The target is endoribonuclease L-PSP from Pyricularia.

Target sequence: MSSPKFFTYSGFGQKLSDDANYSQSVRLGNEIKTSGQGGWDTQTGKISEKYEEELDQAFDNLDVALKDAGGKGLEQVYKVNMYLTIEMTEEVFGQTAAVLKKRFPNHRPLLTVVGVTTLAFPEMHVEIEVSAYDPK

Starting nanobody binder, numbered sequentially along the chain: EVKLVESGGGLVQPGGSLRLSCAASGSDSSMDLMGWYRQTPGKQRDLVADIYSDGRPYYGDSVKGRFTISRDNTKNTVYLQMNSLKPEDTAVYYCYGRNSDADKYWGQGTQVTVSS

All structures and outcomes here are computed, and none has been confirmed by experiment.

Q: With the starting binder as the reference, what does Tyr58→Arg in its CDR2 do?

A: It is predicted to destabilize the complex severely. The tyrosine lies against target Gly11 and Gln43, whereas the arginine design has no reliable binding pose. Glycine leaves its backbone exposed, which probably suits a flat ring better than a flexible, charged chain.

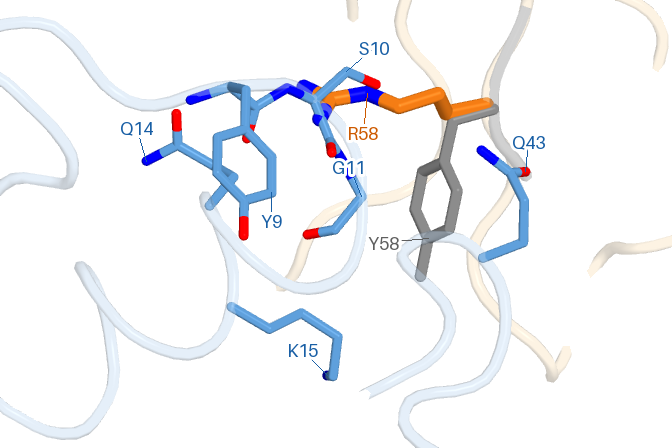
Tyr58→Arg overlaid on the reference pose near target Gly11 and Gln43, with the old side chain gray, the new one orange and target residues blue. Dashes in these pictures mark polar contacts in a single prediction; a bond that most other predictions lack is treated as absent in the text.

Q: What happens with Pro57→Asp and Tyr58→Lys in the binder's CDR2?

A: The result is a large predicted loss. Pro57 only grazes target Gln43, and the new design cannot be placed with confidence. Losing the ring at 58 or the proline's backbone rigidity could each contribute.

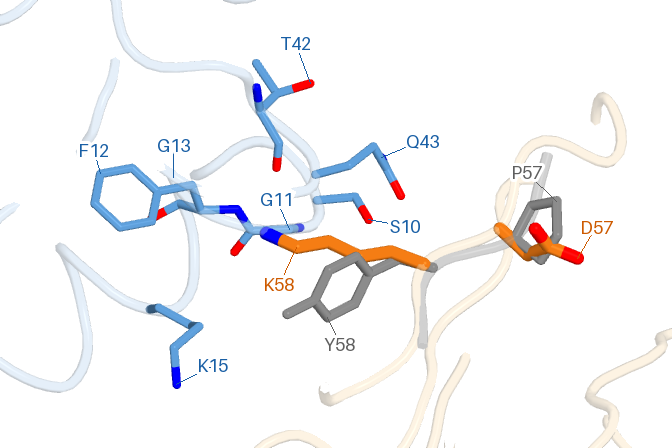
Pro57→Asp and Tyr58→Lys overlaid on the reference pose near target Gly11 and Gln43.

Q: How does the binder fare with Tyr58→Leu and, in CDR3, Arg98→Val?

A: The pair is expected to hurt badly. In the reference, Arg98 rests on target Phe7, hydrogen-bonds to the Thr8 backbone and forms a salt bridge with Asp68. Valine can supply neither polar interaction, and leucine lacks a flat face. No dependable pose emerges, and the two effects cannot be separated.

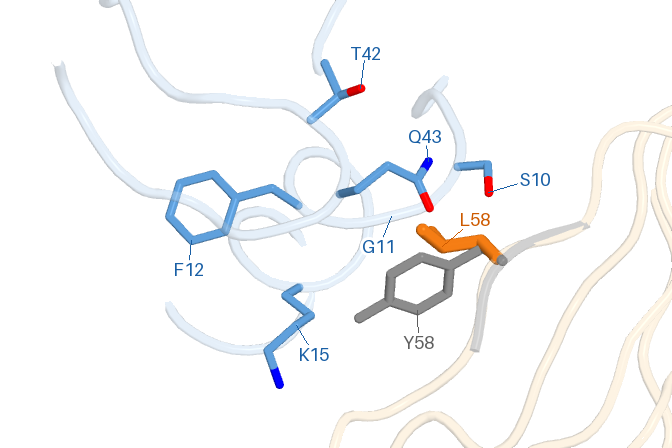
Tyr58→Leu overlaid on the reference pose near target Gly11 and Gln43.

Q: What about the binder mutation Tyr58→Lys alone?

A: A large loss is predicted. The tyrosine's fit against target Gly11 and Gln43 gives way to an uncertain pose. Lysine is therefore enough to cause a severe setback even with Pro57 intact.

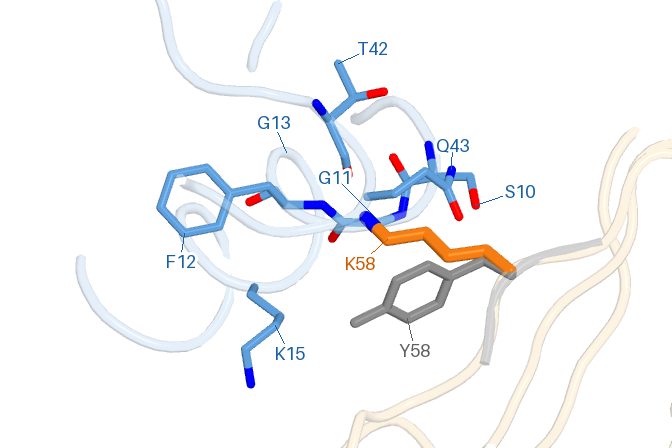
Tyr58→Lys overlaid on the reference pose near target Ser10, Gly11 and Gln43.

Q: What follows from Arg98→His with Lys104→Arg in the binder's CDR3?

A: Together they are predicted to destabilize the complex greatly, leaving no trustworthy pose. Lys104 has no consistent target contact to lose. Histidine, shorter than arginine and mostly neutral, would struggle to keep the salt bridge to target Asp68, though this pairing does not isolate that cause.

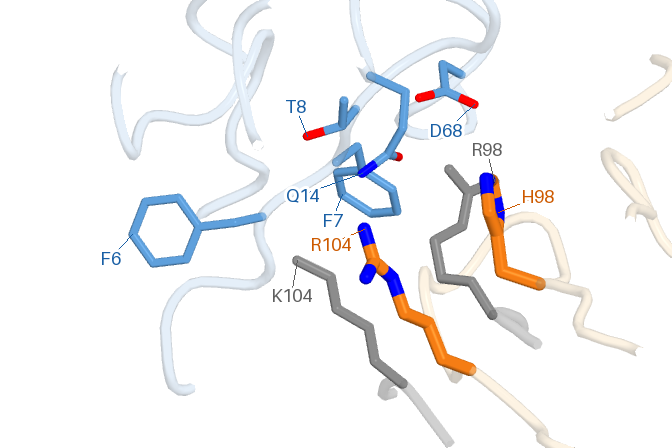
Arg98→His and Lys104→Arg beside target Phe7, Thr8, Gln14 and Asp68.

Q: What is the effect of Tyr52→His in the binder's CDR2?

A: It is expected to hurt. Tyr52 sits against target Ser10 and hydrogen-bonds to both its backbone and Asp68. Histidine merely brushes Asp68, suggesting that the smaller ring cannot span the two sites.

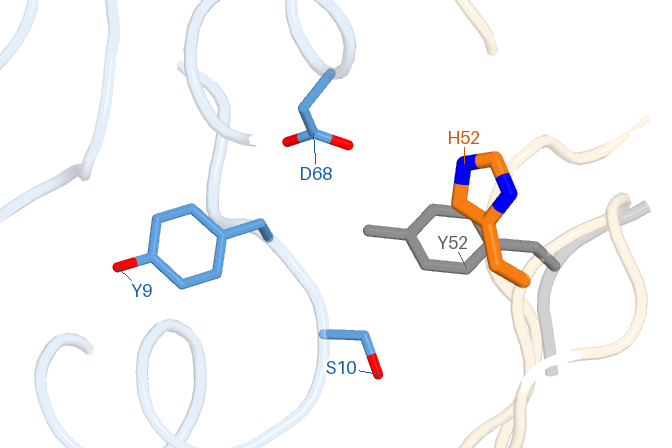
Tyr52→His beside target Tyr9, Ser10 and Asp68.

Q: How does Asn99→Gln in the binder's CDR3 turn out?

A: It brings a large predicted loss. Asn99 hardly meets target Phe7, yet lengthening it by one carbon leaves the pose unresolved. The contacts do not explain this.

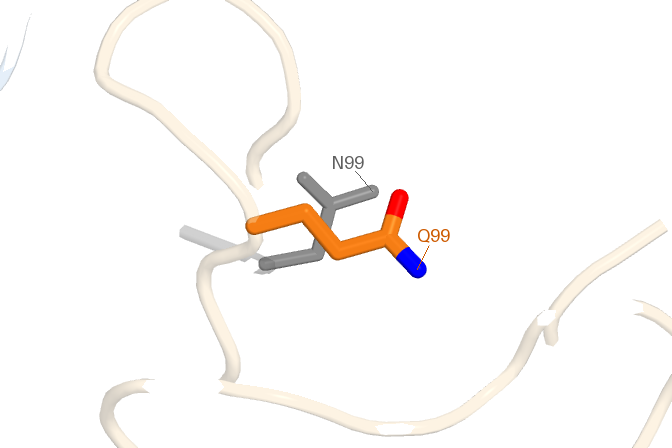
Asn99→Gln, with no target residue near enough to draw.

Q: What does Tyr96→Phe at the base of the binder's CDR3 do?

A: It is predicted to stabilize the complex. Tyrosine scarcely reaches target Gln14, while phenylalanine packs against it. Binder Asp50 gains hydrogen bonds to Gln14 and the target's Gly11 backbone, as framework residues Tyr37 and Leu47 let go of Gln14. Removing the hydroxyl may let the glutamine settle between the ring and Asp50. This design becomes the reference.

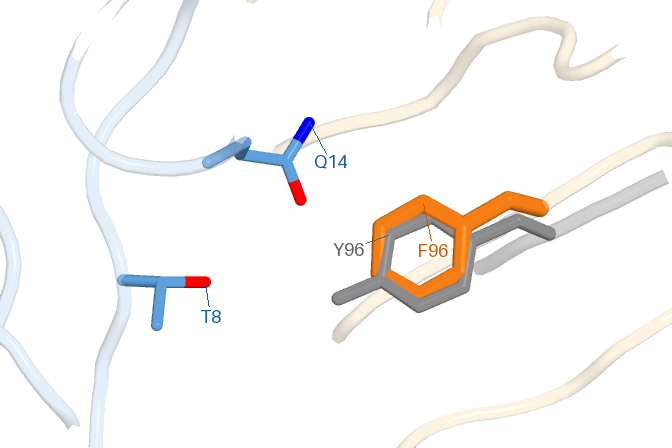
Tyr96→Phe beside target Thr8 and Gln14.

Q: What comes of Leu33→Asn in the binder's CDR1 with Asp50→Tyr in CDR2?

A: This combination is expected to hurt greatly. Both original residues press on target Ser10, and Asp50 hydrogen-bonds to Ser10, Gln14 and the Gly11 backbone. The new design has no convincing pose. A bulky ring could disrupt that polar network, but the loss of leucine may also matter.

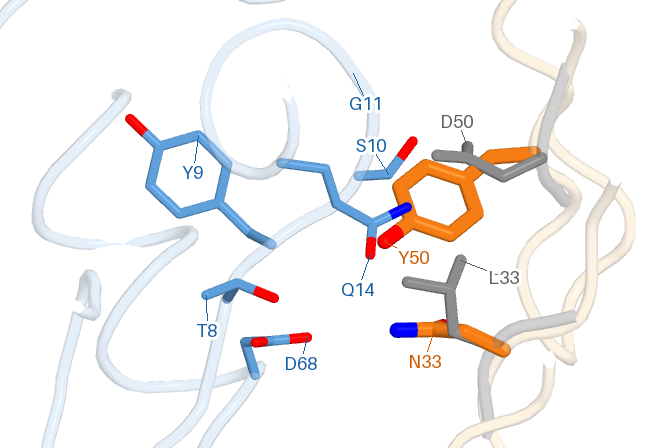
Leu33→Asn and Asp50→Tyr overlaid on the reference pose near target Ser10, Gly11 and Gln14.

Q: And if those binder positions take Leu33→Tyr and Asp50→Glu?

A: The predicted loss is large. Tyr33 keeps the contact with target Ser10 and adds hydrogen bonds to Gln14 and the Thr8 backbone. Glu50 holds Ser10 and Gly11 but releases Gln14, which binder Leu47 now touches. Elsewhere, binder Tyr52 loses its bond to target Asp68, and binder Asp101 and Ala102 stop packing on target Lys5. Two larger side chains may make local bonds at the expense of the wider fit.

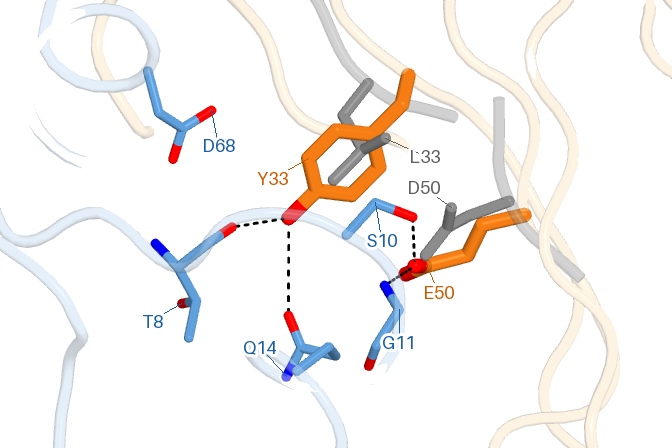
Leu33→Tyr and Asp50→Glu beside target Thr8, Ser10, Gly11 and Gln14.

Q: How do Asp50→Asn and Tyr52→Lys affect the binder?

A: They are predicted to destabilize the complex sharply. Both original residues hydrogen-bond to target Ser10, and without them the binder's placement is uncertain. Asparagine removes a charge, and lysine removes a ring that reaches target Asp68, so either could be responsible.

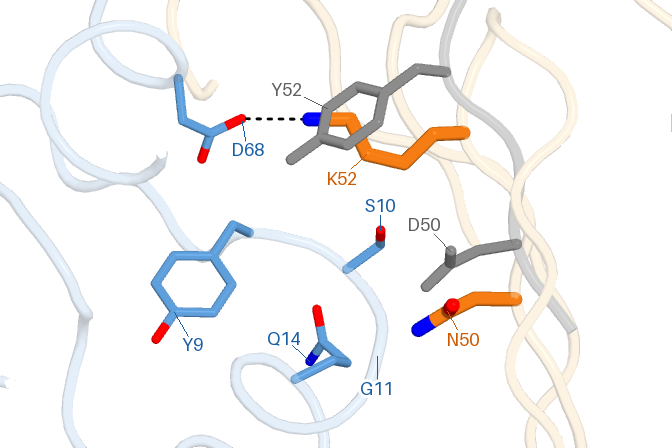
Asp50→Asn and Tyr52→Lys beside target Ser10, Gln14 and Asp68.

Q: What results from Tyr52→His together with Tyr58→Phe in the binder?

A: A loss is predicted. His52 again gives up the bonds to target Ser10 and Asp68, and binder Asp101 no longer packs on target Lys5. Phe58, however, still covers target Gly11 and Gln43. The setback resembles that of Tyr52→His alone, hinting that the ring at 58 matters more than its hydroxyl.

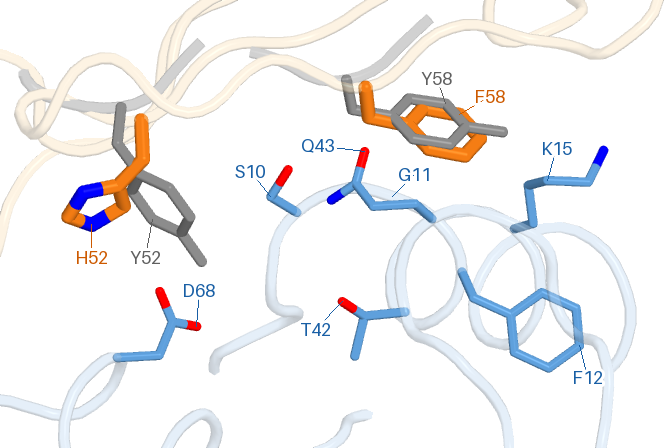
Tyr52→His and Tyr58→Phe beside target Ser10, Gly11, Gln43 and Asp68.

Q: What happens with Asn99→His in the binder?

A: The mutation is expected to hurt. Asparagine's faint contact with target Phe7 disappears, and binder Leu33 comes away from target Ser10. Since glutamine also fares poorly here, asparagine may help shape the loop, although the contacts cannot establish that.

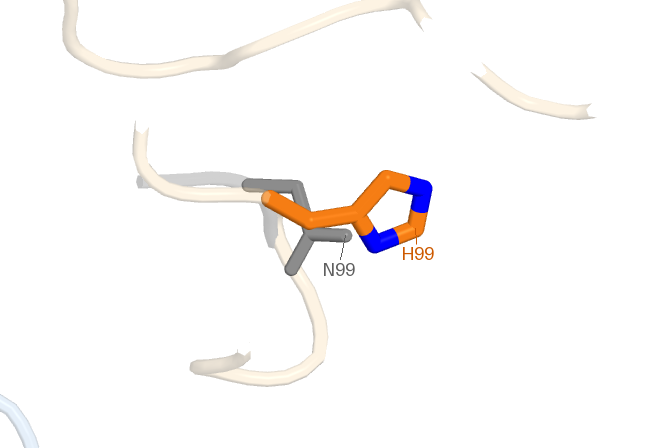
Asn99→His, with no target residue within drawing range.

Q: What about Asp32→Arg in the binder's CDR1 with Pro57→Glu in CDR2?

A: Together they give a large predicted loss. Asp32 has no lasting target contact, whereas Arg32 reaches target Gly70. Glu57 turns a light touch on target Gln43 into a hydrogen bond through its own backbone. Binder Arg56 and Tyr58 gain packing on target Val64 and Ser10, respectively. But binder Leu33 leaves Ser10 and binder Tyr37 loses its hydrogen bond and packing with target Asp18, which the new contacts apparently cannot offset.

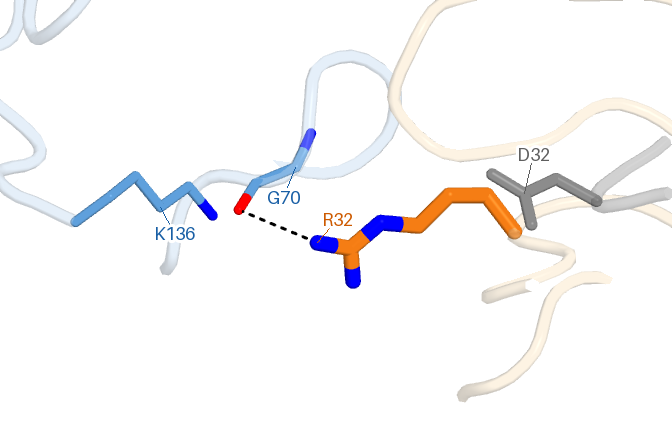
Asp32→Arg beside target Gly70 and Lys136.

Q: How does the binder respond to Tyr59→Ile in CDR2 with Lys104→Arg in CDR3?

A: The pair gives a predicted gain. Position 59 only skims target Gln43 before and after. Arg104 hydrogen-bonds to target Gln14, where lysine makes no steady contact. Arginine's longer reach and multiple donors offer a plausible reason, but neither mutation is tested alone. Both are carried into the new reference.

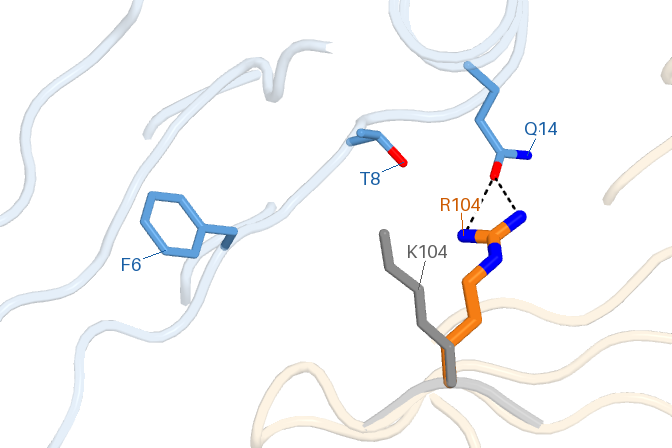
Lys104→Arg beside target Phe6, Thr8 and Gln14.

Q: What does Phe96→Ser do to the binder?

A: It is predicted to destabilize the complex. Serine loses the ring's packing on target Gln14. Binder Tyr37 and Leu47 return to Gln14, abandoning target Asp18 and Gly11, respectively. Taken with the tyrosine comparison, this suggests that position 96 benefits from a large, nonpolar side chain.

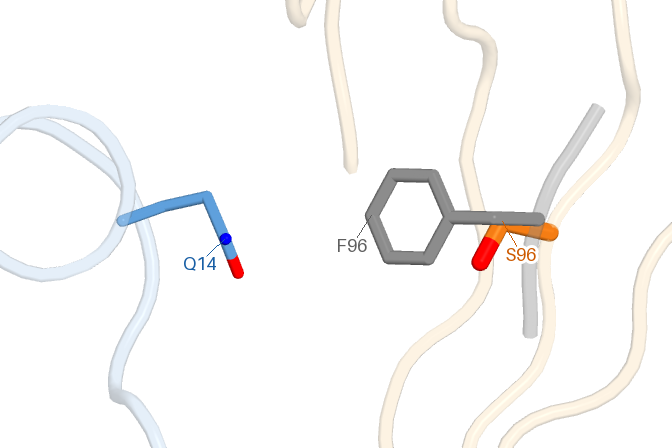
Phe96→Ser beside target Gln14.

Q: What is the outcome of Tyr58→Asn in the binder?

A: It is expected to hurt severely. Asparagine replaces the packing on target Gly11 and Gln43 with hydrogen bonds to Ser10 and Gln43, and the binder shifts. Its Leu47 meets Ser10, while its Arg98 and Arg104 bond to the backbones of target Asp68 and Phe6, respectively. Meanwhile binder Leu33 and Tyr37 lose target Ser10 and Asp18. The new bonds seem a poor substitute for a ring that holds the pose.

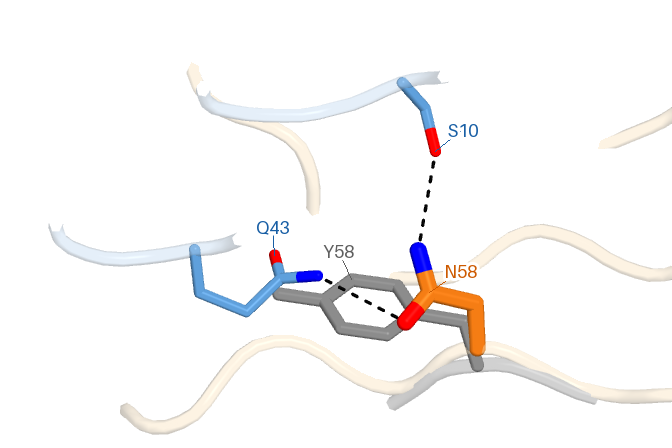
Tyr58→Asn near target Ser10 and Gln43, with the reference binder overlaid on the new pose.

The best design overall carries Tyr59→Ile, Tyr96→Phe and Lys104→Arg. It has a confidently modelled interface and is predicted to improve on the starting binder.

Final sequence: EVKLVESGGGLVQPGGSLRLSCAASGSDSSMDLMGWYRQTPGKQRDLVADIYSDGRPYIGDSVKGRFTISRDNTKNTVYLQMNSLKPEDTAVYYCFGRNSDADRYWGQGTQVTVSS

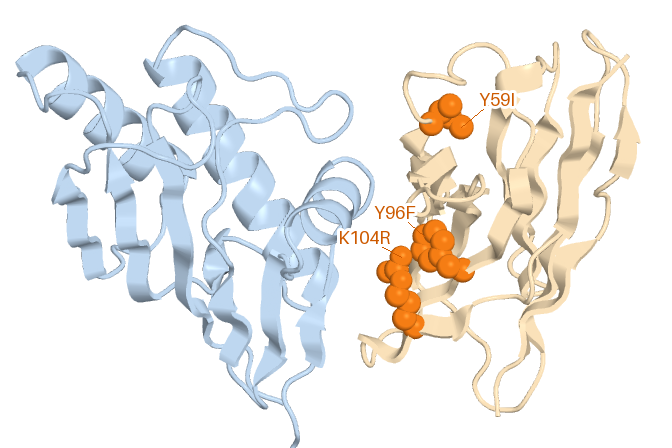
The whole final complex, with the target pale blue, the binder pale orange and side chains that differ from the start as orange spheres.

For this target, the predictions favor an aromatic ring at binder position 58, over target Gly11 and Gln43, and a tyrosine at 52 to bridge target Ser10 and Asp68. Around target Gln14, they favor nonpolar phenylalanine at binder position 96. Arginine at 104 adds a bond there, though its benefit is seen only alongside Ile59.

They also favor keeping binder Leu33 and the short, acidic Asp50 against target Ser10, and the long, positive Arg98 between target Phe7 and Asp68, although these are only ever changed in pairs. Binder Tyr37 on target Asp18, and binder Asp101 and Ala102 at target Lys5, round out the modelled interface.

The changes to avoid, by these predictions, are nonaromatic residues at binder position 58, histidine at 52, serine at 96, joint enlargement of 33 and 50, and glutamine or histidine in place of Asn99. Extra hydrogen bonds are not expected to help when they cost the packing already in place.